The target is ribonuclease E inhibitor RraB from Sphingomonadaceae.

Target sequence: MVGAAVIDAVADVEIRWQSHVVTLFDENAEVLRGMRDRGVDLDVERTVDFSHIFPTERDAHNFIQACSKAGFAAVKTTVADMDDFDVTVSKAMTPSCVQISETEDLLGKLASRHNGRADGWGFWSN

Starting nanobody, numbered sequentially along its chain: QVQLQESGGGLVQAGGSLRLSCAASRSDWSIYSANWYRQPPGMQRELVATIGGDDSTKYADSVKGRFTISRDRARNTVYLQMNSLKPEDTGVYYCNAVFLVGGFIHAGSYWGQGTQVTVSS

Computed backbone of the complex, before any changes:
């Protein structure tokens, strides 16, 4: 009885993934597996930065305010080619494929409400 | 920002060869690792080959022995040599890369726009 319930819960999580999130998950899984195979320690907490690009400063500002209300730390960043406005959202996590992909999807959807888009993620390798 | 550009696709007869290239637009963003994916017509994108920062490689079973991923660090470019091409290799080929800038690893949404490969029987 308990084993069947646990199996169903895992299957339910996988089934509820949106097509977009499934694509992010598959792509991120290969990236993270490659990092682990090359000796990056993915089993420690890291500050993961999620990057977003906006066409106007007002859009970037509105995104930052939305992030703050959702409990995220967001900071505008400077880019060498200054036609776009970048916002980095930082989150402490053990960088699992699920946590990265769900965070990337959540923030990407929030960015698109403010005319922006996700532009990747990263962390310091030490 | 940084962009990846695929090239080298085209129309080729079964049994032929093509070499795809994936180049980064910025030299200060070193390709740390890279993947080639393909998307067959009407199908989901699938992983084809991976090259790591240590030049280790992995391949999908369907291409193993026929495809070779490699890199030219001086040109900041990754290649996919495709030999013994089959009609089922037809699709749009995309590269994706993880970049290293100083000590910071950048991953995620760094994709090219794709290059079409068509293998006729």
């Amino acid at each position: 009885m308990v084993g069947a319930a646990v199996i169903d819960a895992v299957a339910d999580v996988e089934i509820r993934w949106q097509s977009h999130v499934v694509t992010l998950f598959d792509e991120n899984a290969e990236v993270l597996r490659g990092m682990r195979d090359r000796g990056v320690d993915l089993d420690v907490e890291r500050t993961v930065d999620f990057s977003h690009i906006f066409p106007t400063e007002r859009d970037a500002h509105n995104f930052i305010q939305a992030c703050s209300k959702a409990g995220f730390a967001a900071v505008k960043t400077t880019v060498a080619d200054m036609d776009d406005f970048d916002v980095t959202v930082s989150k402490a996590m053990t960088p699992s494929c699920v946590q990265i992909s769900e965070t990337e999807d959540l923030l990407g959807k929030l960015a698109s409400r403010h005319n922006g888009r996700a532009d990747g993620w990263g962390f310091w390798s030490n | 920002q940084v962009q990846l550009q695929e090239s080298g696709g085209g129309l080729v007869q079964a049994g032929g060869s093509l070499r795809l290239s994936c180049a980064a637009s910025r030299s200060d963003w070193s390709i740390y690792s890279a993947n080639w994916y393909r998307q067959p017509p009407g199908m989901q994108r699938e992983l084809v080959a991976t090259i790591g920062g240590d030049d280790s490689t992995k391949y999908a079973d369907s291409v193993k022995g026929r495809f070779t991923i490699s890199r030219d660090r001086a040109r900041n470019t990754v290649y996919l040599q495709m030999n013994s091409l089959k009609p089922e290799d037809t699709g749009v080929y995309y590269c994706n890369a993880v970049f290293l800038v100083g000590g910071f690893i950048h991953a995620g949404s760094y994709w090219g726009q794709g290059t079409q490969v068509t293998v006729s029987s």

All structures and binding effects here are computed predictions, not laboratory measurements.

## S109E

S109, in the binder's CDR3 loop, rests against target D119. What does S109E do?

Predicted affinity falls, and the starting design remains the baseline. The variant cannot be placed reliably, perhaps because target D119 and E104 repel the added negative charge.

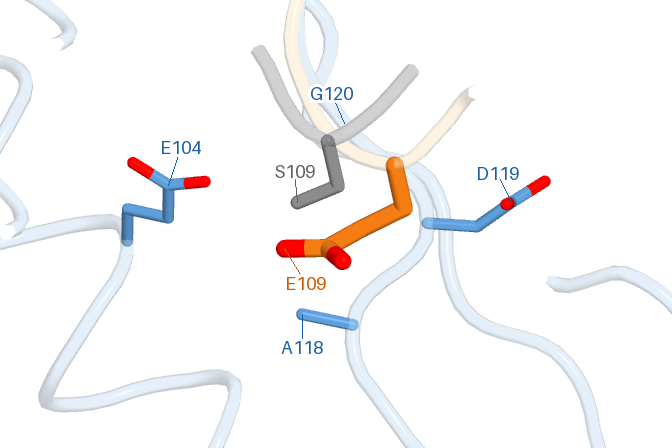
S109E near target E104, A118, D119 and G120, with the old side chain gray, the new one orange and target residues blue. These views use one predicted model apiece and draw its polar contacts as dashes; some don't hold up in repeat predictions, and the text doesn't count them.

## G53D, D54T, N96D and V98Y

Binder G53 and D54 graze target R38, while N96 brushes target V31 and V98 packs against it. How do G53D, D54T, N96D and V98Y fare together?

The variant is a poorer predicted binder and is dropped. Its pose is uncertain. Tyrosine may crowd V31, but no mutation can be singled out.

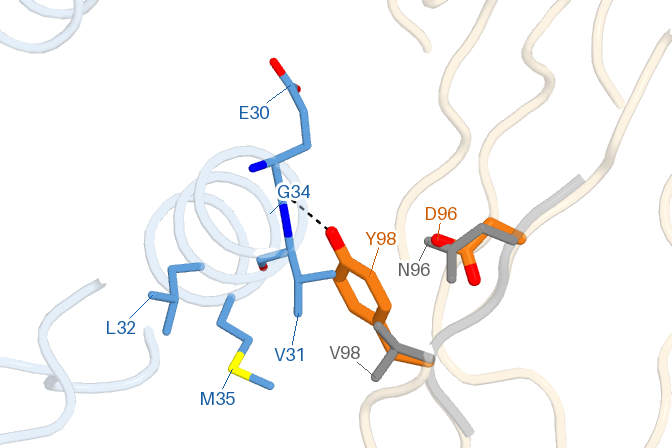
V98Y and N96D near target E30, V31 and M35.

## K58N, A107P, G108S and S109A

Binder K58 forms a salt bridge with target D37 near R33, A107 shares a backbone hydrogen bond with target W121, G108 skims that strand, and S109 meets target D119. What follows from K58N, A107P, G108S and S109A?

Predicted binding is far weaker, so the baseline stands. No dependable pose emerges. Proline is a plausible cause, since it lacks the backbone NH used in strand pairing.

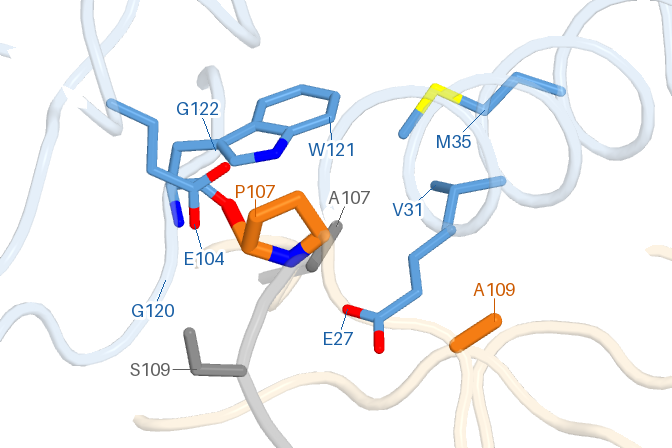
A107P and S109A near target V31, G120 and W121.

## Y32I, G52Q, D54A and I105R

Binder Y32 leans on target R38, D54 grazes it, and G52 has no lasting contact. Binder I105 nestles against target M35, F123 and S125. What happens with Y32I, G52Q, D54A and I105R?

Predicted affinity falls sharply, and the mutations are discarded. The pose is unresolved, though forcing a charged arginine into a largely nonpolar site could contribute.

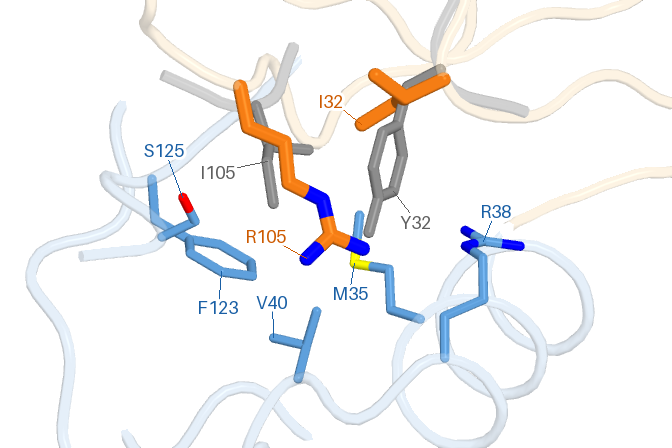
I105R and Y32I, overlaid on the baseline pose, near target M35, R38 and F123.

## A107V and G108S

Binder A107 lies against target W121, and G108 lightly touches target N28, E104, G120 and W121. How does the design respond to A107V with G108S?

Predicted affinity rises, making this the baseline. V107 keeps the backbone bond to W121 and also reaches target V31, while S108 only grazes G120. Binder H106 gains a hydrogen bond to the target D119 backbone. Fuller nonpolar packing by valine, which suits strands, may explain the gain, although serine's share is unknown.

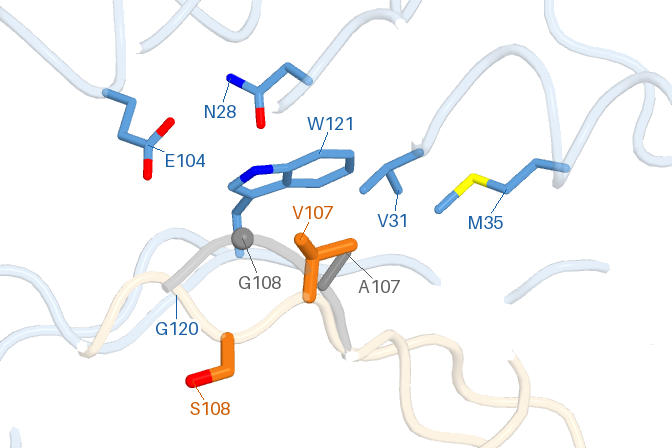
A107V and G108S near target V31, G120 and W121.

## H106F

Binder H106 hydrogen-bonds to the target D119 backbone and covers target G120. What is the effect of H106F?

Predicted binding is stronger, and the mutation is kept. Phenylalanine gives up that bond but lies across target G120 and W121, while binder S109 gains backbone pairing with D119. A flat, nonpolar ring probably suits the surface that glycine leaves exposed.

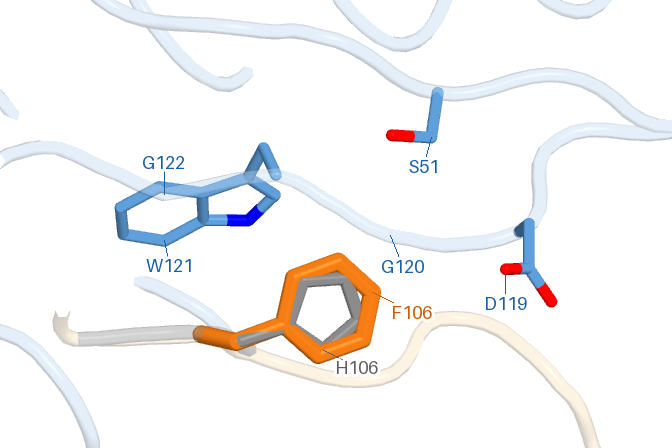
H106F beside target D119, G120 and W121.

## G53S, G102D, F104Y and S109A

Binder G53 and G102 lack steady contacts, F104 lies on target G122, F123 and W124, and S109 hydrogen-bonds to target E104 and D119. What comes of G53S, G102D, F104Y and S109A?

This is a better predicted binder, so all four carry forward. Y104 retains the packing and adds a hydrogen bond to target D49. A109 loses the E104 bond but keeps the backbone pairing, while S53 and D102 brush target R38 and W124, respectively. Which change helps is unresolved.

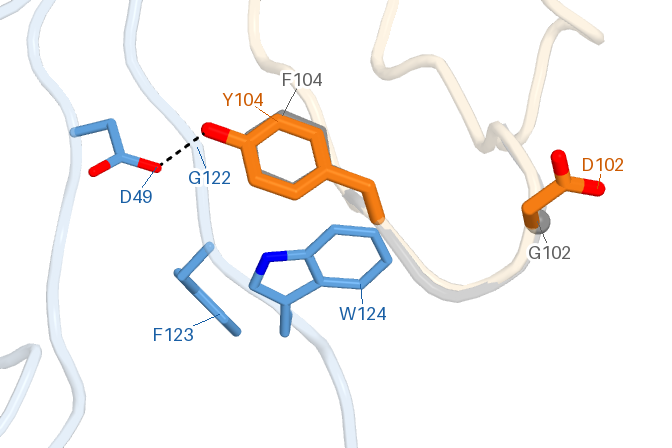
F104Y and G102D near target D49, F123 and W124.

## V101R

Binder V101 makes no lasting target contact. What does V101R change?

Predicted affinity is about level, and the baseline stays. Small contacts appear elsewhere, but arginine also finds no partner, which probably explains the indifference.

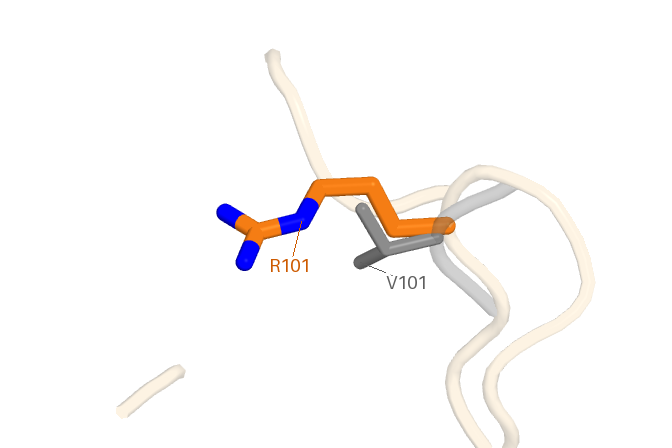
V101R, with no target residue near enough to draw.

## Y104L and S108A

Binder Y104 bonds to target D49 and covers G122 through W124, while binder S108 skims target D119 and G120. Where do Y104L and S108A lead?

Predicted affinity is much lower, and neither is kept. No reliable pose is found. Leucine may be unable to replace the ring's broad face, though S108A could also matter.

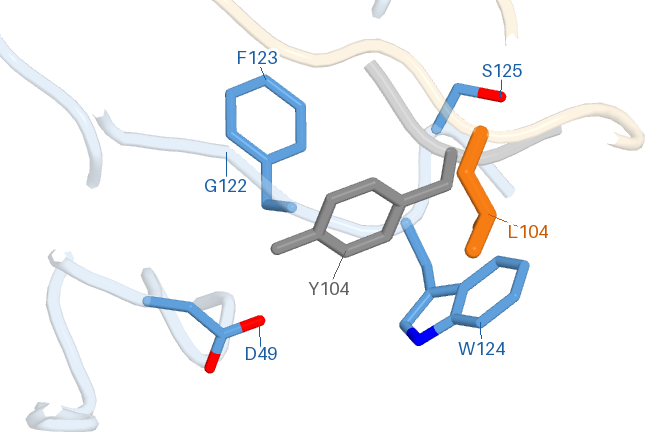
Y104L, overlaid on the baseline pose, near target D49, F123 and W124.

## D54W and F106S

Binder D54 now forms a salt bridge with target R38, and F106 covers target G120 and W121. What results from D54W with F106S?

The variant is far inferior by the score and is set aside. W54 holds no contact, S106 only grazes target W121 and G122, and binder A109 loses its backbone bond to target D119. Losing the charge pair and losing the ring may both contribute.

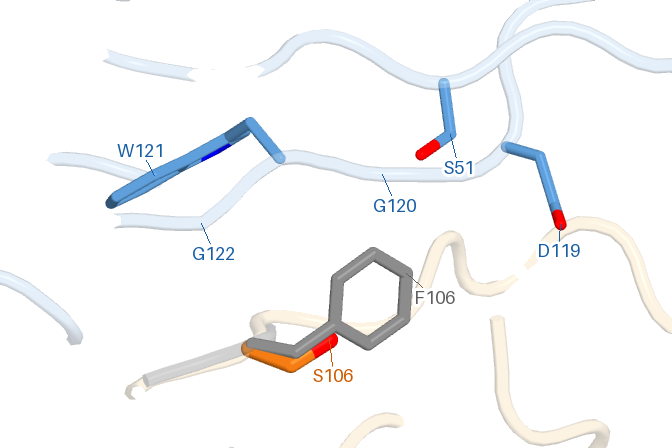
F106S beside target G120, W121 and G122.

## A34L, D55G, L100E and V101R

Binder A34, D55, L100 and V101 all lack steady target contacts. How do A34L, D55G, L100E and V101R compare with the baseline?

Predicted affinity is higher, and all four join the baseline. The new residues make no steady contacts either, so the interface offers no explanation.

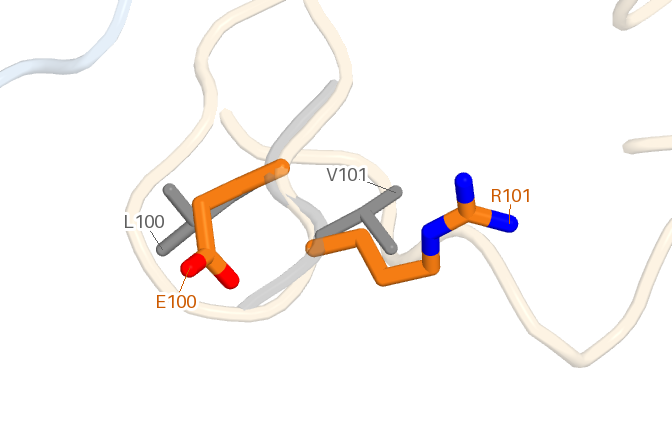
L100E and V101R, with no target residue near enough to draw.

## D102Y, Y104E, I105M and S108V

Binder Y104 bonds to target D49, I105 presses on target M35 and S125, and D102 and S108 make only glancing contacts. What do D102Y, Y104E, I105M and S108V bring?

Predicted binding is much weaker, leaving the baseline in place. E104 puts a negative charge beside D49 and no longer packs against target G122 or W124. M105 keeps its contacts and adds target V40, but the binder's CDR2 loses its bonds to target R38. Repulsion and the missing ring are likely contributors.

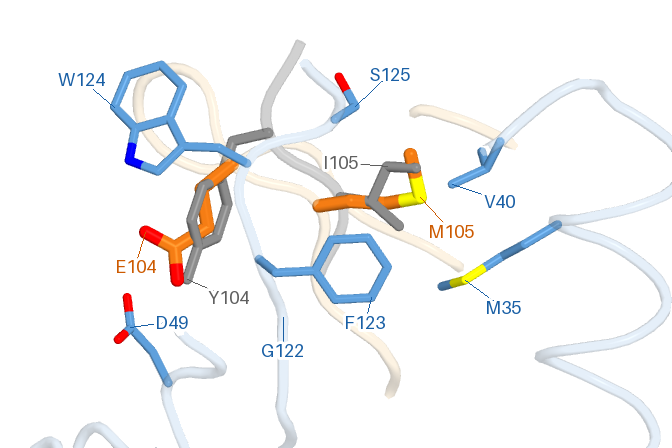
I105M and Y104E near target M35, V40, D49 and F123.

## N35R, G52A, Y104I and S108G

Binder N35, G52 and S108 brush target E30, R38 and G120, respectively, while Y104 spans target G122 through W124. What happens under N35R, G52A, Y104I and S108G?

Predicted affinity falls steeply, and the set is dropped. The pose is uncertain. With four mutations the cause is too, but the result fits a need for an aromatic residue at 104.

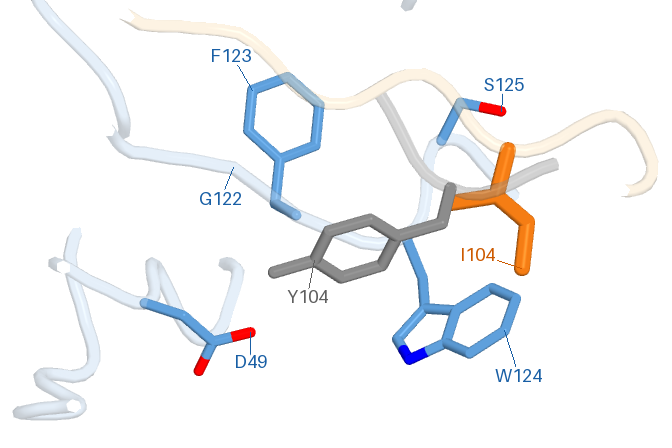
Y104I, overlaid on the baseline pose, near target D49, G122 and W124.

## K58N

Binder K58 sits near the similarly charged target R33. What does K58N do alone?

Predicted binding is essentially unchanged, so lysine stays. Asparagine removes the like-charge pairing but makes no steady contact, suggesting that the repulsion costs little.

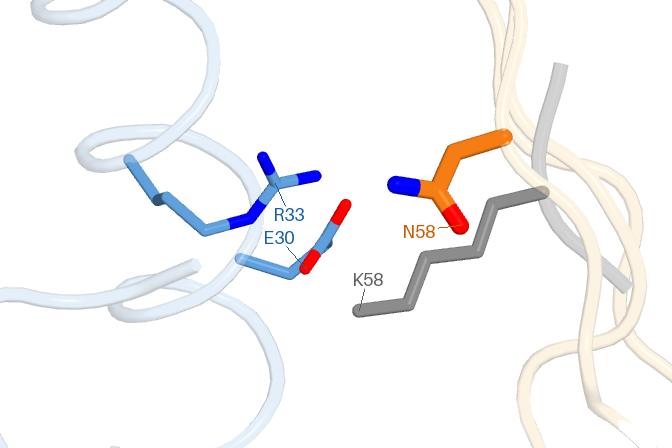
K58N near target E30 and R33.

## R101Y, Y104R, V107P and S108A

Binder R101 has no steady partner, Y104 bonds to target D49, V107 pairs with the target W121 backbone, and S108 skims target G120. How do R101Y, Y104R, V107P and S108A fare?

The variant is a far poorer predicted binder and is discarded. It has no trustworthy pose. Arginine could in principle pair with D49, but the lost ring and proline's disruption of strand pairing may outweigh any attraction.

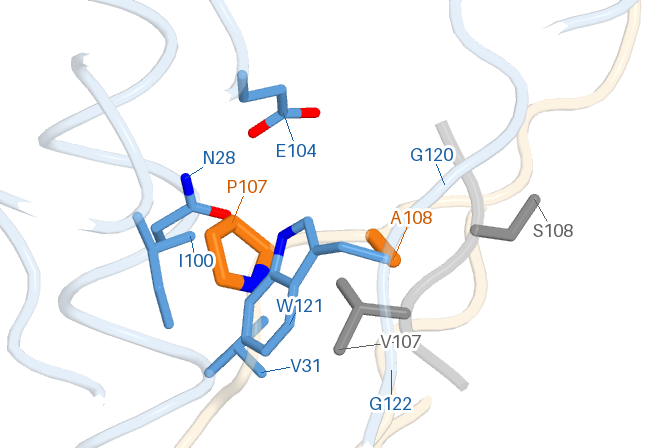
V107P and S108A, overlaid on the baseline pose, near target V31, G120 and W121.

## Y32Q and I105F

Binder Y32 rests on target R38, and I105 on target M35 and S125. What is the effect of Y32Q with I105F?

Predicted affinity holds about steady, and the baseline is retained. Q32 hydrogen-bonds to R38 and F105 additionally reaches target R38 and V40, but binder D54 loses its salt bridge. The gains and losses may cancel.

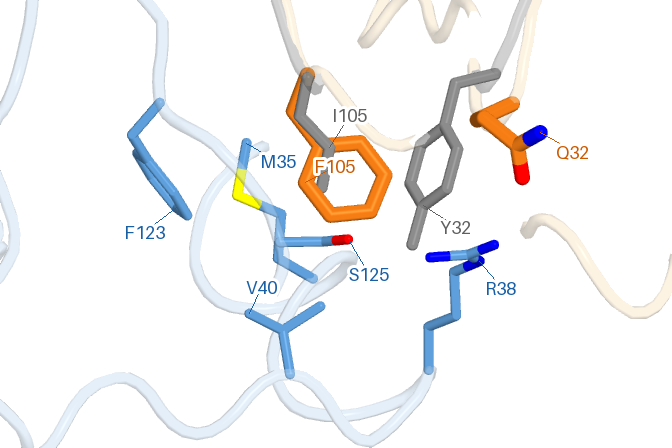
I105F and Y32Q near target M35, R38 and V40.

## V98A and Y104F

Binder V98 touches target V31, and the Y104 side chain bonds to target D49. What follows from V98A with Y104F?

The variant is superior by the score, and both mutations are kept. A98 has no lasting contact, while F104 packs against target D49 and G122 through W124, so the hydroxyl appears dispensable. Binder Y32, L47 and W111 gain packing on target M35, E30 and E27, respectively, perhaps because the smaller alanine lets that helix settle closer.

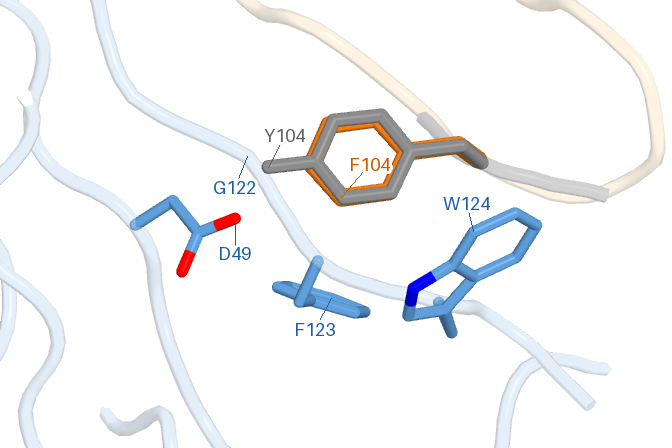
Y104F beside target D49, G122, F123 and W124.

## What RraB wants from a binder

That last variant is the best overall, with far higher predicted affinity than the start.

Final sequence: QVQLQESGGGLVQAGGSLRLSCAASRSDWSIYSLNWYRQPPGMQRELVATIGSDGSTKYADSVKGRFTISRDRARNTVYLQMNSLKPEDTGVYYCNAAFERDGFIFVSAYWGQGTQVTVSS

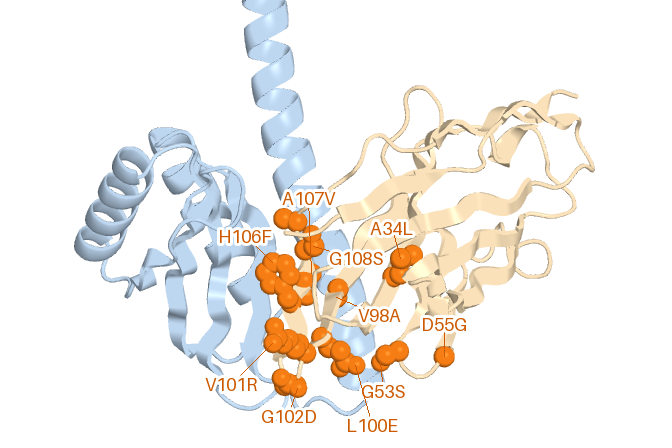
The final complex, with the target pale blue, the binder pale orange and side chains that differ from the start as orange spheres.

The predictions favor a CDR3 that runs along the target's strand, with binder positions 103, 105, 107 and 109 making backbone bonds to target S125, F123, W121 and D119. They favor aromatic rings at binder 104 and 106, a sizeable nonpolar residue at 105, valine at 107 and a small residue at 109. Around this core, binder Y32, D54 and S56 engage target R38, while framework R45, L47 and W111 meet target E27 and E30.

Although most of the evidence comes from combined mutations, the predictions argue against proline at binder 107, nonaromatic residues at 104 or 106, arginine at 105 and glutamate at 109.